Client: A phenylalanine in a loop, with leucines nearby, marks this site on a bacterial glutamine amidotransferase type-2 domain-containing protein.

The target sequence is: MSSLKDNLLKSGKVKSSEEWDGTYDELPVVIAEDTSSLTEALQRLDTVGGYGYLAIWKKNLFLFNTKLLSKRCGVIDENGNLLKAARVPKN

The starting 68-residue minibinder is: NNPYYFLKNVDFNSKESLRRAARRIEDIQGIPFDPKYLDKAIERFLKSKKKSADAFVFALMRVVVEQQ

Here is the predicted structure of the unmutated complex.
């Protein structure tokens, strides 16, 4: 049984990290394994201004709504495929 | 602050309005929608009973996955 983290690292697009669940394009990745962990994952990304990537299983597309779409963070699936681009912070 | 605020004013019963909205989301998101998959998603959405911004966003995210 493979985990979301294992799939992300195997993809070659997400690098390991001591502080975060990984990095993608040199930005933090935080995993939301399911809906119960989504709020906590978004809160972790908020500690860096909401910049970075939320990683989800593709099967959890139902997490997408206008609220998630409006977040600055990007979203990737278990294969490191981009589902939503991260927005660049405004100065 | 919310670049997707315009979704409140989209006519979800118009194919033309939905195409314009999708292209605007494409520009903001930076992930292009393949026209073939987008057209199929819009036609399915127009036949559905749930015509909301959230349902449309979900339909577009399916396009991103399916066109890969």
């Amino acid at each position: 049984m493979s985990s979301l983290k294992d799939n992300l690292l195997k993809s070659g697009k997400v690098k390991s990290s001591e502080e975060w669940d990984g990095t993608y394009d040199e930005l933090p990745v935080v995993i939301a394994e399911d809906t119960s962990s989504l709020t906590e994952a978004l809160q972790r990304l908020d500690t860096v201004g909401g910049y970075g990537y939320l990683a989800i299983w593709k099967k959890n597309l139902f997490l997408f709504n206008t609220k998630l779409l409006s977040k600055r963070c990007g979203v990737i699936d278990e294969n490191g495929n981009l589902l939503k681009a991260a927005r660049v912070p405004k100065n | 602050n919310n670049p997707y605020y315009f979704l409140k004013n989209v006519d979800f019963n118009s194919k033309e309005s939905l195409r314009r909205a999708a292209r605007r989301i494409e520009d903001i998101q930076g992930i292009p929608f393949d026209p073939k998959y987008l057209d199929k998603a819009i036609e399915r959405f127009l036949k559905s009973k749930k015509k909301s911004a959230d349902a449309f966003v979900f339909a577009l995210m399916r396009v991103v996955v399916e066109q890969q």

How do they meet?

Consultant: That is the target's Phe64, and the binder's fourth helix lies against it and its neighbours. All structures and outcomes here are predictions, with no measured affinities behind them.

Client: The binder's Tyr4, in its first helix, rests against target Leu69 and Ser70. What does Tyr4Glu do?

Consultant: The variant ranks far lower and has no reliable placement. A charge probably sits badly beside that leucine.

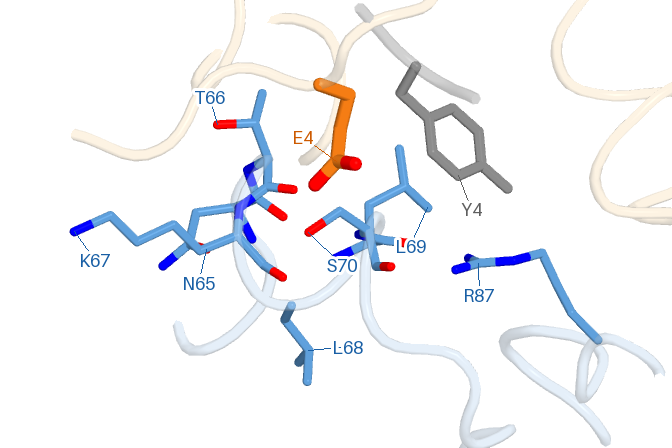
Tyr4Glu, with the old side chain gray, the new one orange, and target residues including Leu69 and Ser70 blue. Dashes in these pictures mark polar contacts in a single prediction; only those that persist from model to model count as bonds in the text.

Client: What about Pro3Gln, Met61Phe and Val65Glu together? The proline touches target Arg87, the methionine target Phe64, and the valine target Lys58 and Leu61.

Consultant: That is a much poorer predicted binder, with no dependable pose. Crowding or a buried charge could be responsible, but no single substitution can be blamed.

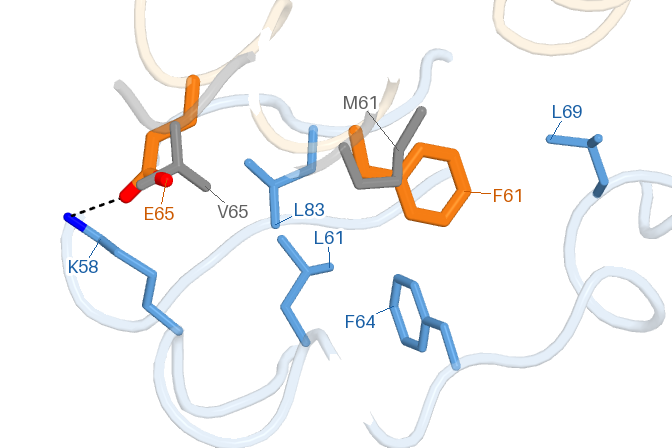
Met61Phe and Val65Glu with target Lys58, Leu61 and Phe64.

Client: And Phe58Asn, where the fourth helix meets target Leu61 and Phe62?

Consultant: It is predicted to bind far worse. The asparagine only grazes those residues and target Phe64. Binder Gln29 reaches target Leu69, but apparently cannot make up for the lost aromatic packing.

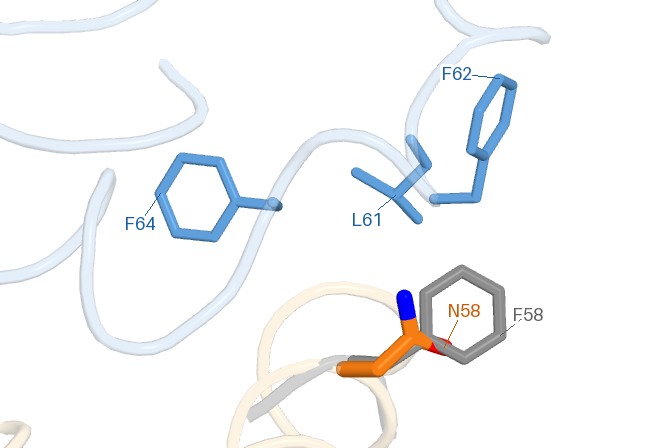
Phe58Asn with target Leu61, Phe62 and Phe64.

Client: How does Tyr4Thr fare, at the contact with target Leu69 and Ser70?

Consultant: It ranks much lower, and its placement is uncertain. This design may depend on the ring's broad surface.

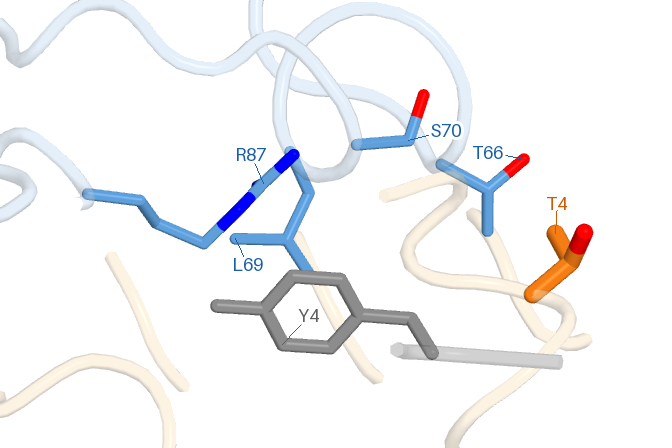
Tyr4Thr with target Leu69 and Ser70.

Client: Take Pro3Tyr, Leu7Ala and Arg62Gln. The proline meets target Arg87, while the leucine and arginine just brush target Thr66 and Leu61, respectively.

Consultant: Predicted binding is far worse, and no clear pose emerges. The three effects cannot be separated.

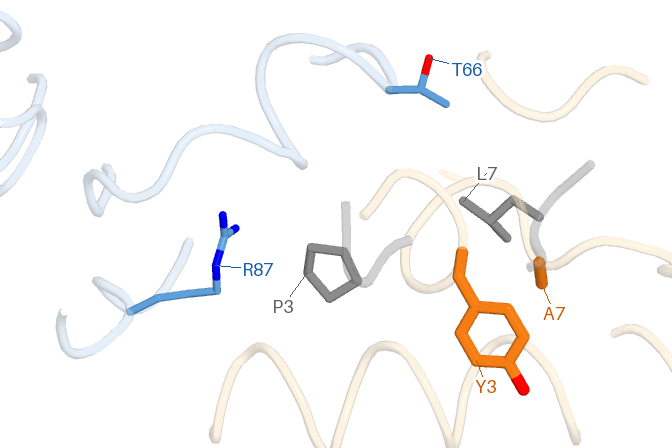
Pro3Tyr and Leu7Ala with target Thr66 and Arg87.

Client: Ile25Val alters a second-helix residue with no consistent target contact. What happens?

Consultant: The variant falls far down the ranking, without a settled pose. The contacts don't explain this; packing within the binder may suffer.

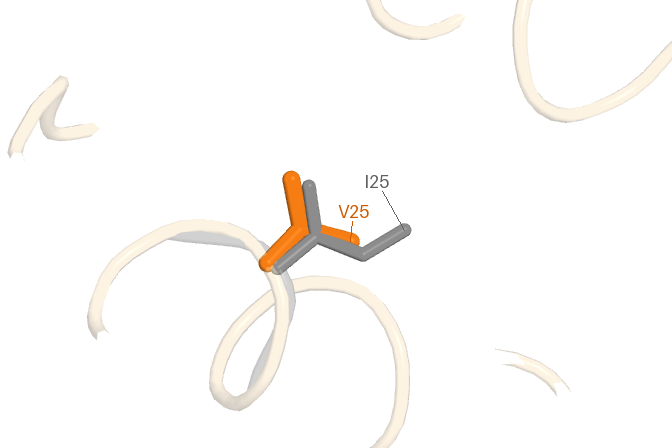
Ile25Val, with no target residue near enough to draw.

Client: Suppose Arg24Ile and Gln29Met, both in the second helix, join Phe58Asn. The arginine has no regular target partner, the glutamine touches target Lys84, and the phenylalanine touches target Leu61 and Phe62.

Consultant: This is a better predicted binder, and it replaces the start as the working design. Binder Met29 lies against target Leu69 and shares a backbone hydrogen bond with target Ala85. Binder Asn58 hydrogen-bonds to the backbone of target Leu61 and Phe64, while binder Ile24 stays out of the interface.

Elsewhere, binder Ile25 and Ile28 gather around target Leu69, binder Met61 reaches target Leu61, and binder Gln68 loses target Asn81. The added nonpolar packing may seat the binder so that the asparagine's amide finds partners.

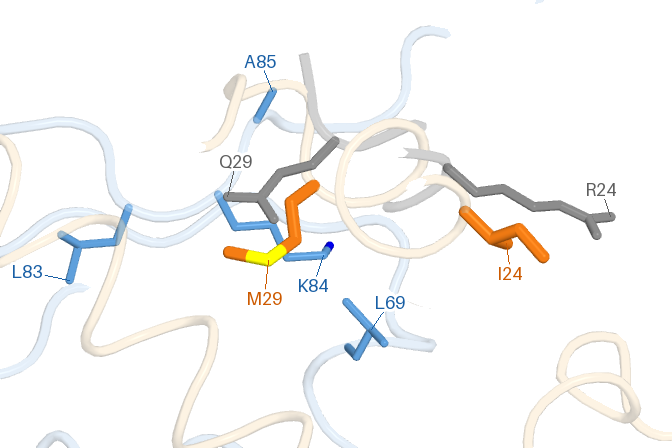
Gln29Met and Arg24Ile with target Leu69, Lys84 and Ala85.

Client: What does Met29Gln do, restoring glutamine at that contact with target Leu69 and Ala85?

Consultant: It ranks far below the working design and has no trustworthy pose. Methionine therefore matters in this combination. Either residue could make a backbone bond, so the nonpolar side chain is the likely difference.

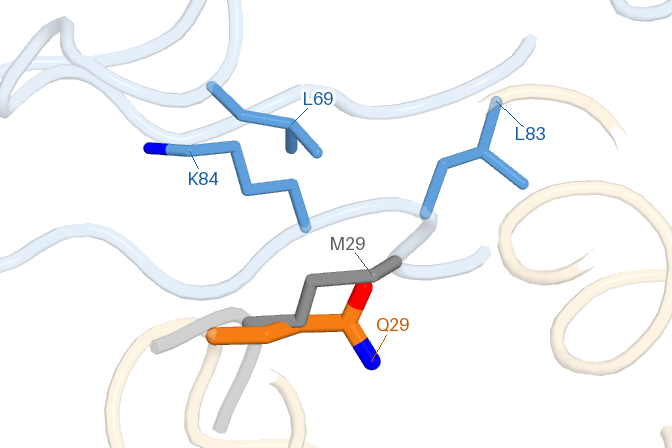
Met29Gln with target Leu69, Leu83 and Lys84.

Client: Binder Met61 now touches target Leu61, Phe64 and Leu83. How about Met61Ala?

Consultant: It is predicted to bind better and is carried forward. Alanine still meets target Leu61 and Phe64, binder Met29 gains target Phe64, and binder Gln68 hydrogen-bonds to the backbone of target Leu82. A small side chain probably lets its neighbours settle closer.

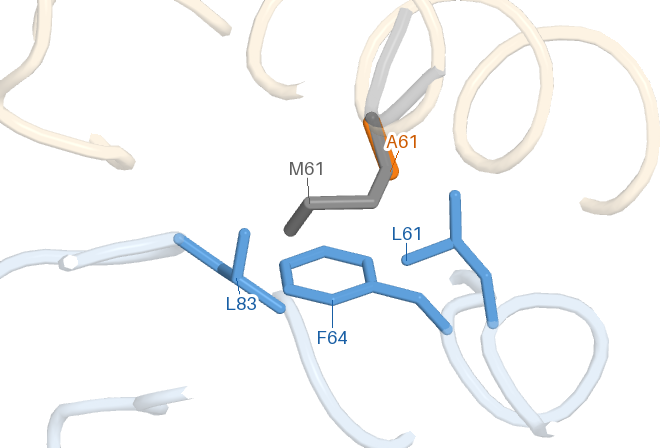
Met61Ala with target Leu61, Phe64 and Leu83.

Client: And Asp54Phe? This fourth-helix aspartate leans on target Asn65 and hydrogen-bonds to both the backbone and side chain of target Thr66.

Consultant: The result is a far poorer predicted binder that cannot be placed reliably. Phenylalanine can make neither bond, which likely explains the drop.

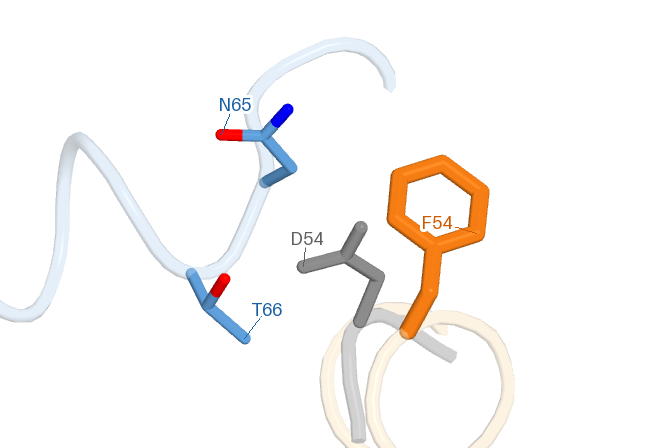
Asp54Phe with target Asn65 and Thr66.

Client: At the binder's tail, Gln68 touches target Asn81 and bonds to target Leu82. What comes of Gln68Ser?

Consultant: It ranks about the same, so glutamine stays. Serine makes no lasting contact, suggesting that these terminal interactions add little.

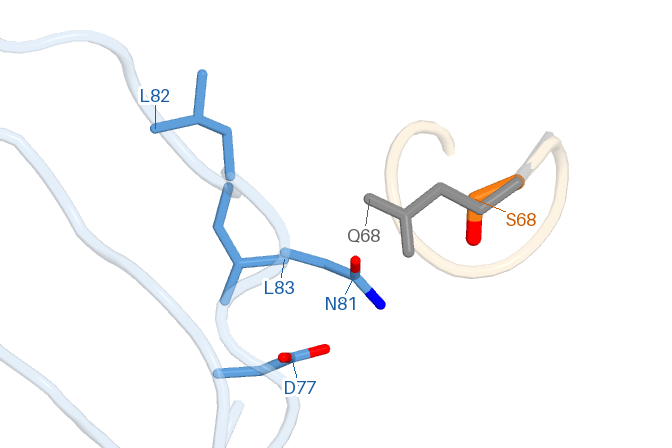
Gln68Ser with target Asn81 and Leu82.

Client: What about Val65Trp, where the fourth helix meets target Lys58 and Leu61?

Consultant: It is predicted to bind much worse, with no convincing pose. Tryptophan is probably too bulky for the space.

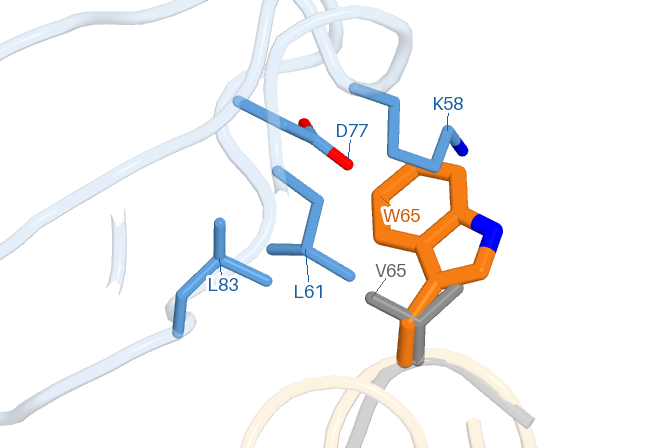
Val65Trp with target Lys58 and Leu61.

Client: Consider Leu7Thr, Asp54Gly and Val64Ala. The leucine skims target Thr66, the aspartate bonds to it, and the valine touches target Leu83.

Consultant: Together they rank far lower and leave the placement unresolved. Losing the aspartate's bonds is a plausible cause, though any of the three could contribute.

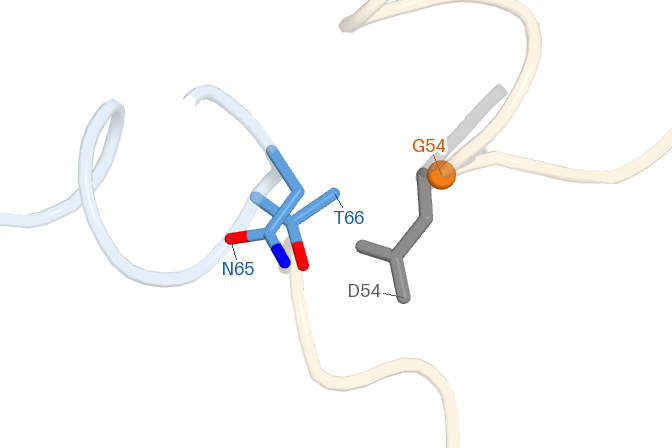
Asp54Gly with target Asn65 and Thr66.

Client: Binder Val57, on the fourth helix, sits among target Phe64, Asn65, Thr66 and Leu69. How does Val57Glu do?

Consultant: It makes a much poorer predicted binder, lacking a clear pose. Burying a carboxylate against nonpolar side chains is likely costly.

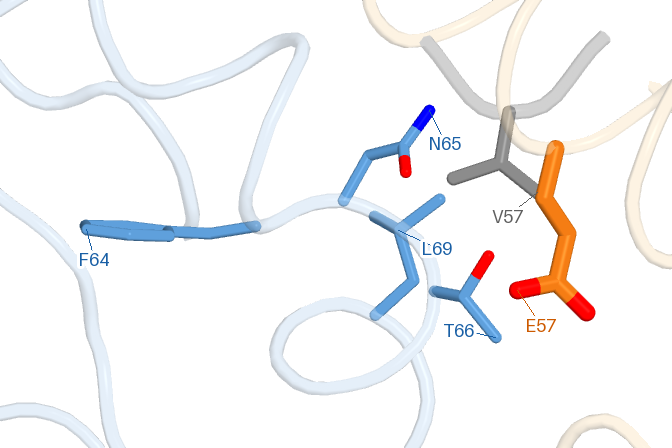
Val57Glu with target Phe64, Asn65, Thr66 and Leu69.

Client: And Ala53Leu, on the same helix, where alanine hardly reaches target Thr66?

Consultant: Predicted binding is essentially unchanged, and alanine is retained. Leucine contacts target Thr66 and binder Tyr4 bonds to the backbone of target Ser70, but binder Val57 loses target Thr66. The gains and loss may cancel.

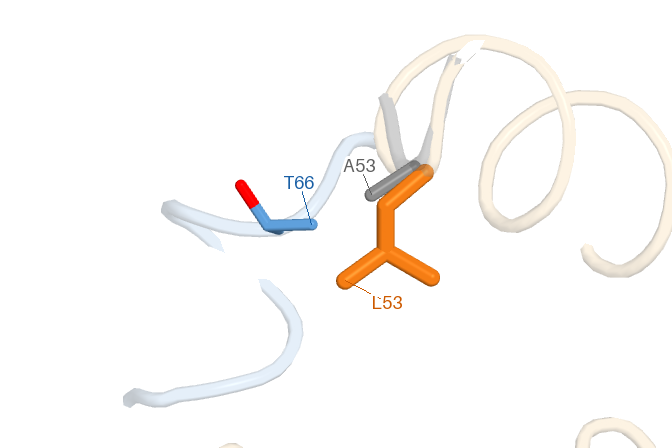
Ala53Leu with target Thr66.

Client: In a binder loop, Ile31 lies along target Leu82, Leu83 and Lys84. What does Ile31Leu do?

Consultant: It ranks roughly level, so isoleucine remains. Leucine keeps both target leucines and drops the lysine, suggesting that the nonpolar contacts suffice.

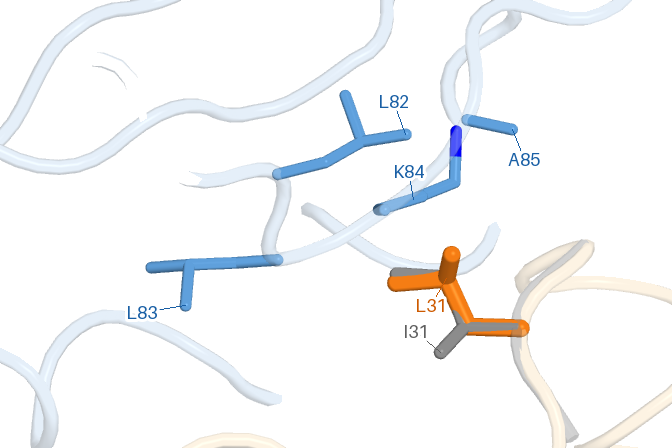
Ile31Leu with target Leu82, Leu83 and Lys84.

Client: How about Val64Thr, at the fourth helix's contact with target Leu83?

Consultant: That variant is predicted to bind far worse, and its pose is uncertain. Threonine is close to valine in shape, so the likely trouble is a hydroxyl facing a leucine.

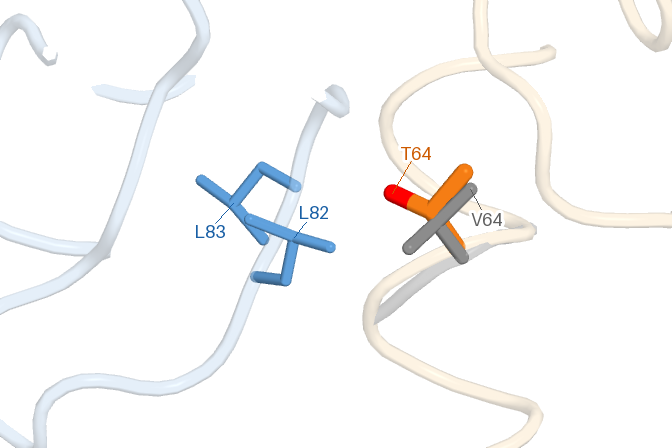
Val64Thr with target Leu82 and Leu83.

Client: What does Tyr4Thr do in the present working design? The tyrosine now bonds to the backbone of target Leu69, besides touching that residue and target Ser70.

Consultant: Here it ranks higher and is kept. Threonine touches both residues without that hydrogen bond, and binder Pro3 gains target Ser70. The same substitution ranks far lower in the starting design. With the second helix now covering target Leu69, the ring may be dispensable, allowing a closer fit.

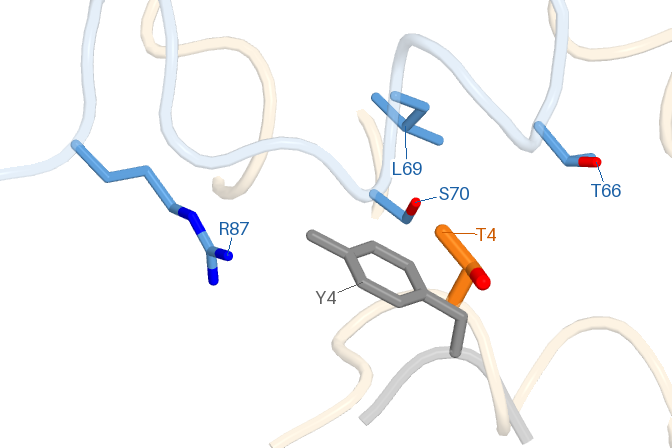
Tyr4Thr with target Thr66, Leu69, Ser70 and Arg87.

Client: And Arg62Tyr, where a fourth-helix arginine rests on target Leu61?

Consultant: The ranking hardly moves, and arginine stays. Tyrosine touches the same leucine, so either side chain seems adequate.

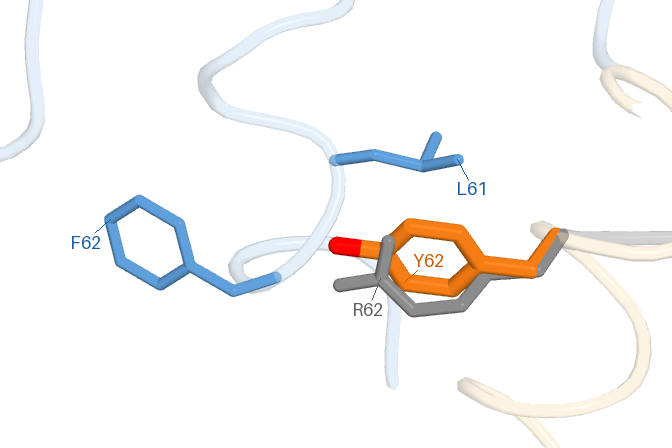
Arg62Tyr with target Leu61 and Phe62.

Client: Which design is best overall?

Consultant: The one carrying Tyr4Thr, Arg24Ile, Gln29Met, Phe58Asn and Met61Ala. It is a far better predicted binder than the start, with a confidently modelled interface.

Its sequence is: NNPTYFLKNVDFNSKESLRRAARIIEDIMGIPFDPKYLDKAIERFLKSKKKSADAFVNALARVVVEQQ

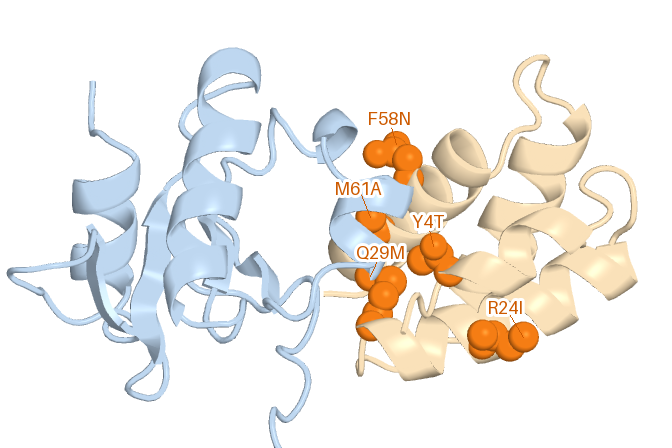
The final complex, with the target pale blue, the binder pale orange and side chains that differ from the start as orange spheres.

Client: So what does this target want from a binder?

Consultant: The predictions favor close nonpolar packing around target Phe64 and Leu69, supplied by binder Met29 and Val57, with binder Ile25 and Ile28 also covering the leucine. On the binder, they favor a small alanine at 61, valines at 64 and 65, and isoleucine or leucine at 31.

The favored polar anchors are binder Asp54, bonding to target Thr66, and binder Asn58, bonding to the target backbone. That asparagine and the threonine at binder position 4 depend on context: both appear in higher-ranking designs only alongside the altered second helix.

Binder positions 53, 62 and 68 tolerate the alternatives tried. The predictions argue against glutamate at binder positions 4 and 57, polar replacements at 29 and 64, and large aromatics at 54 and 65, and they counsel caution in shortening binder Ile25.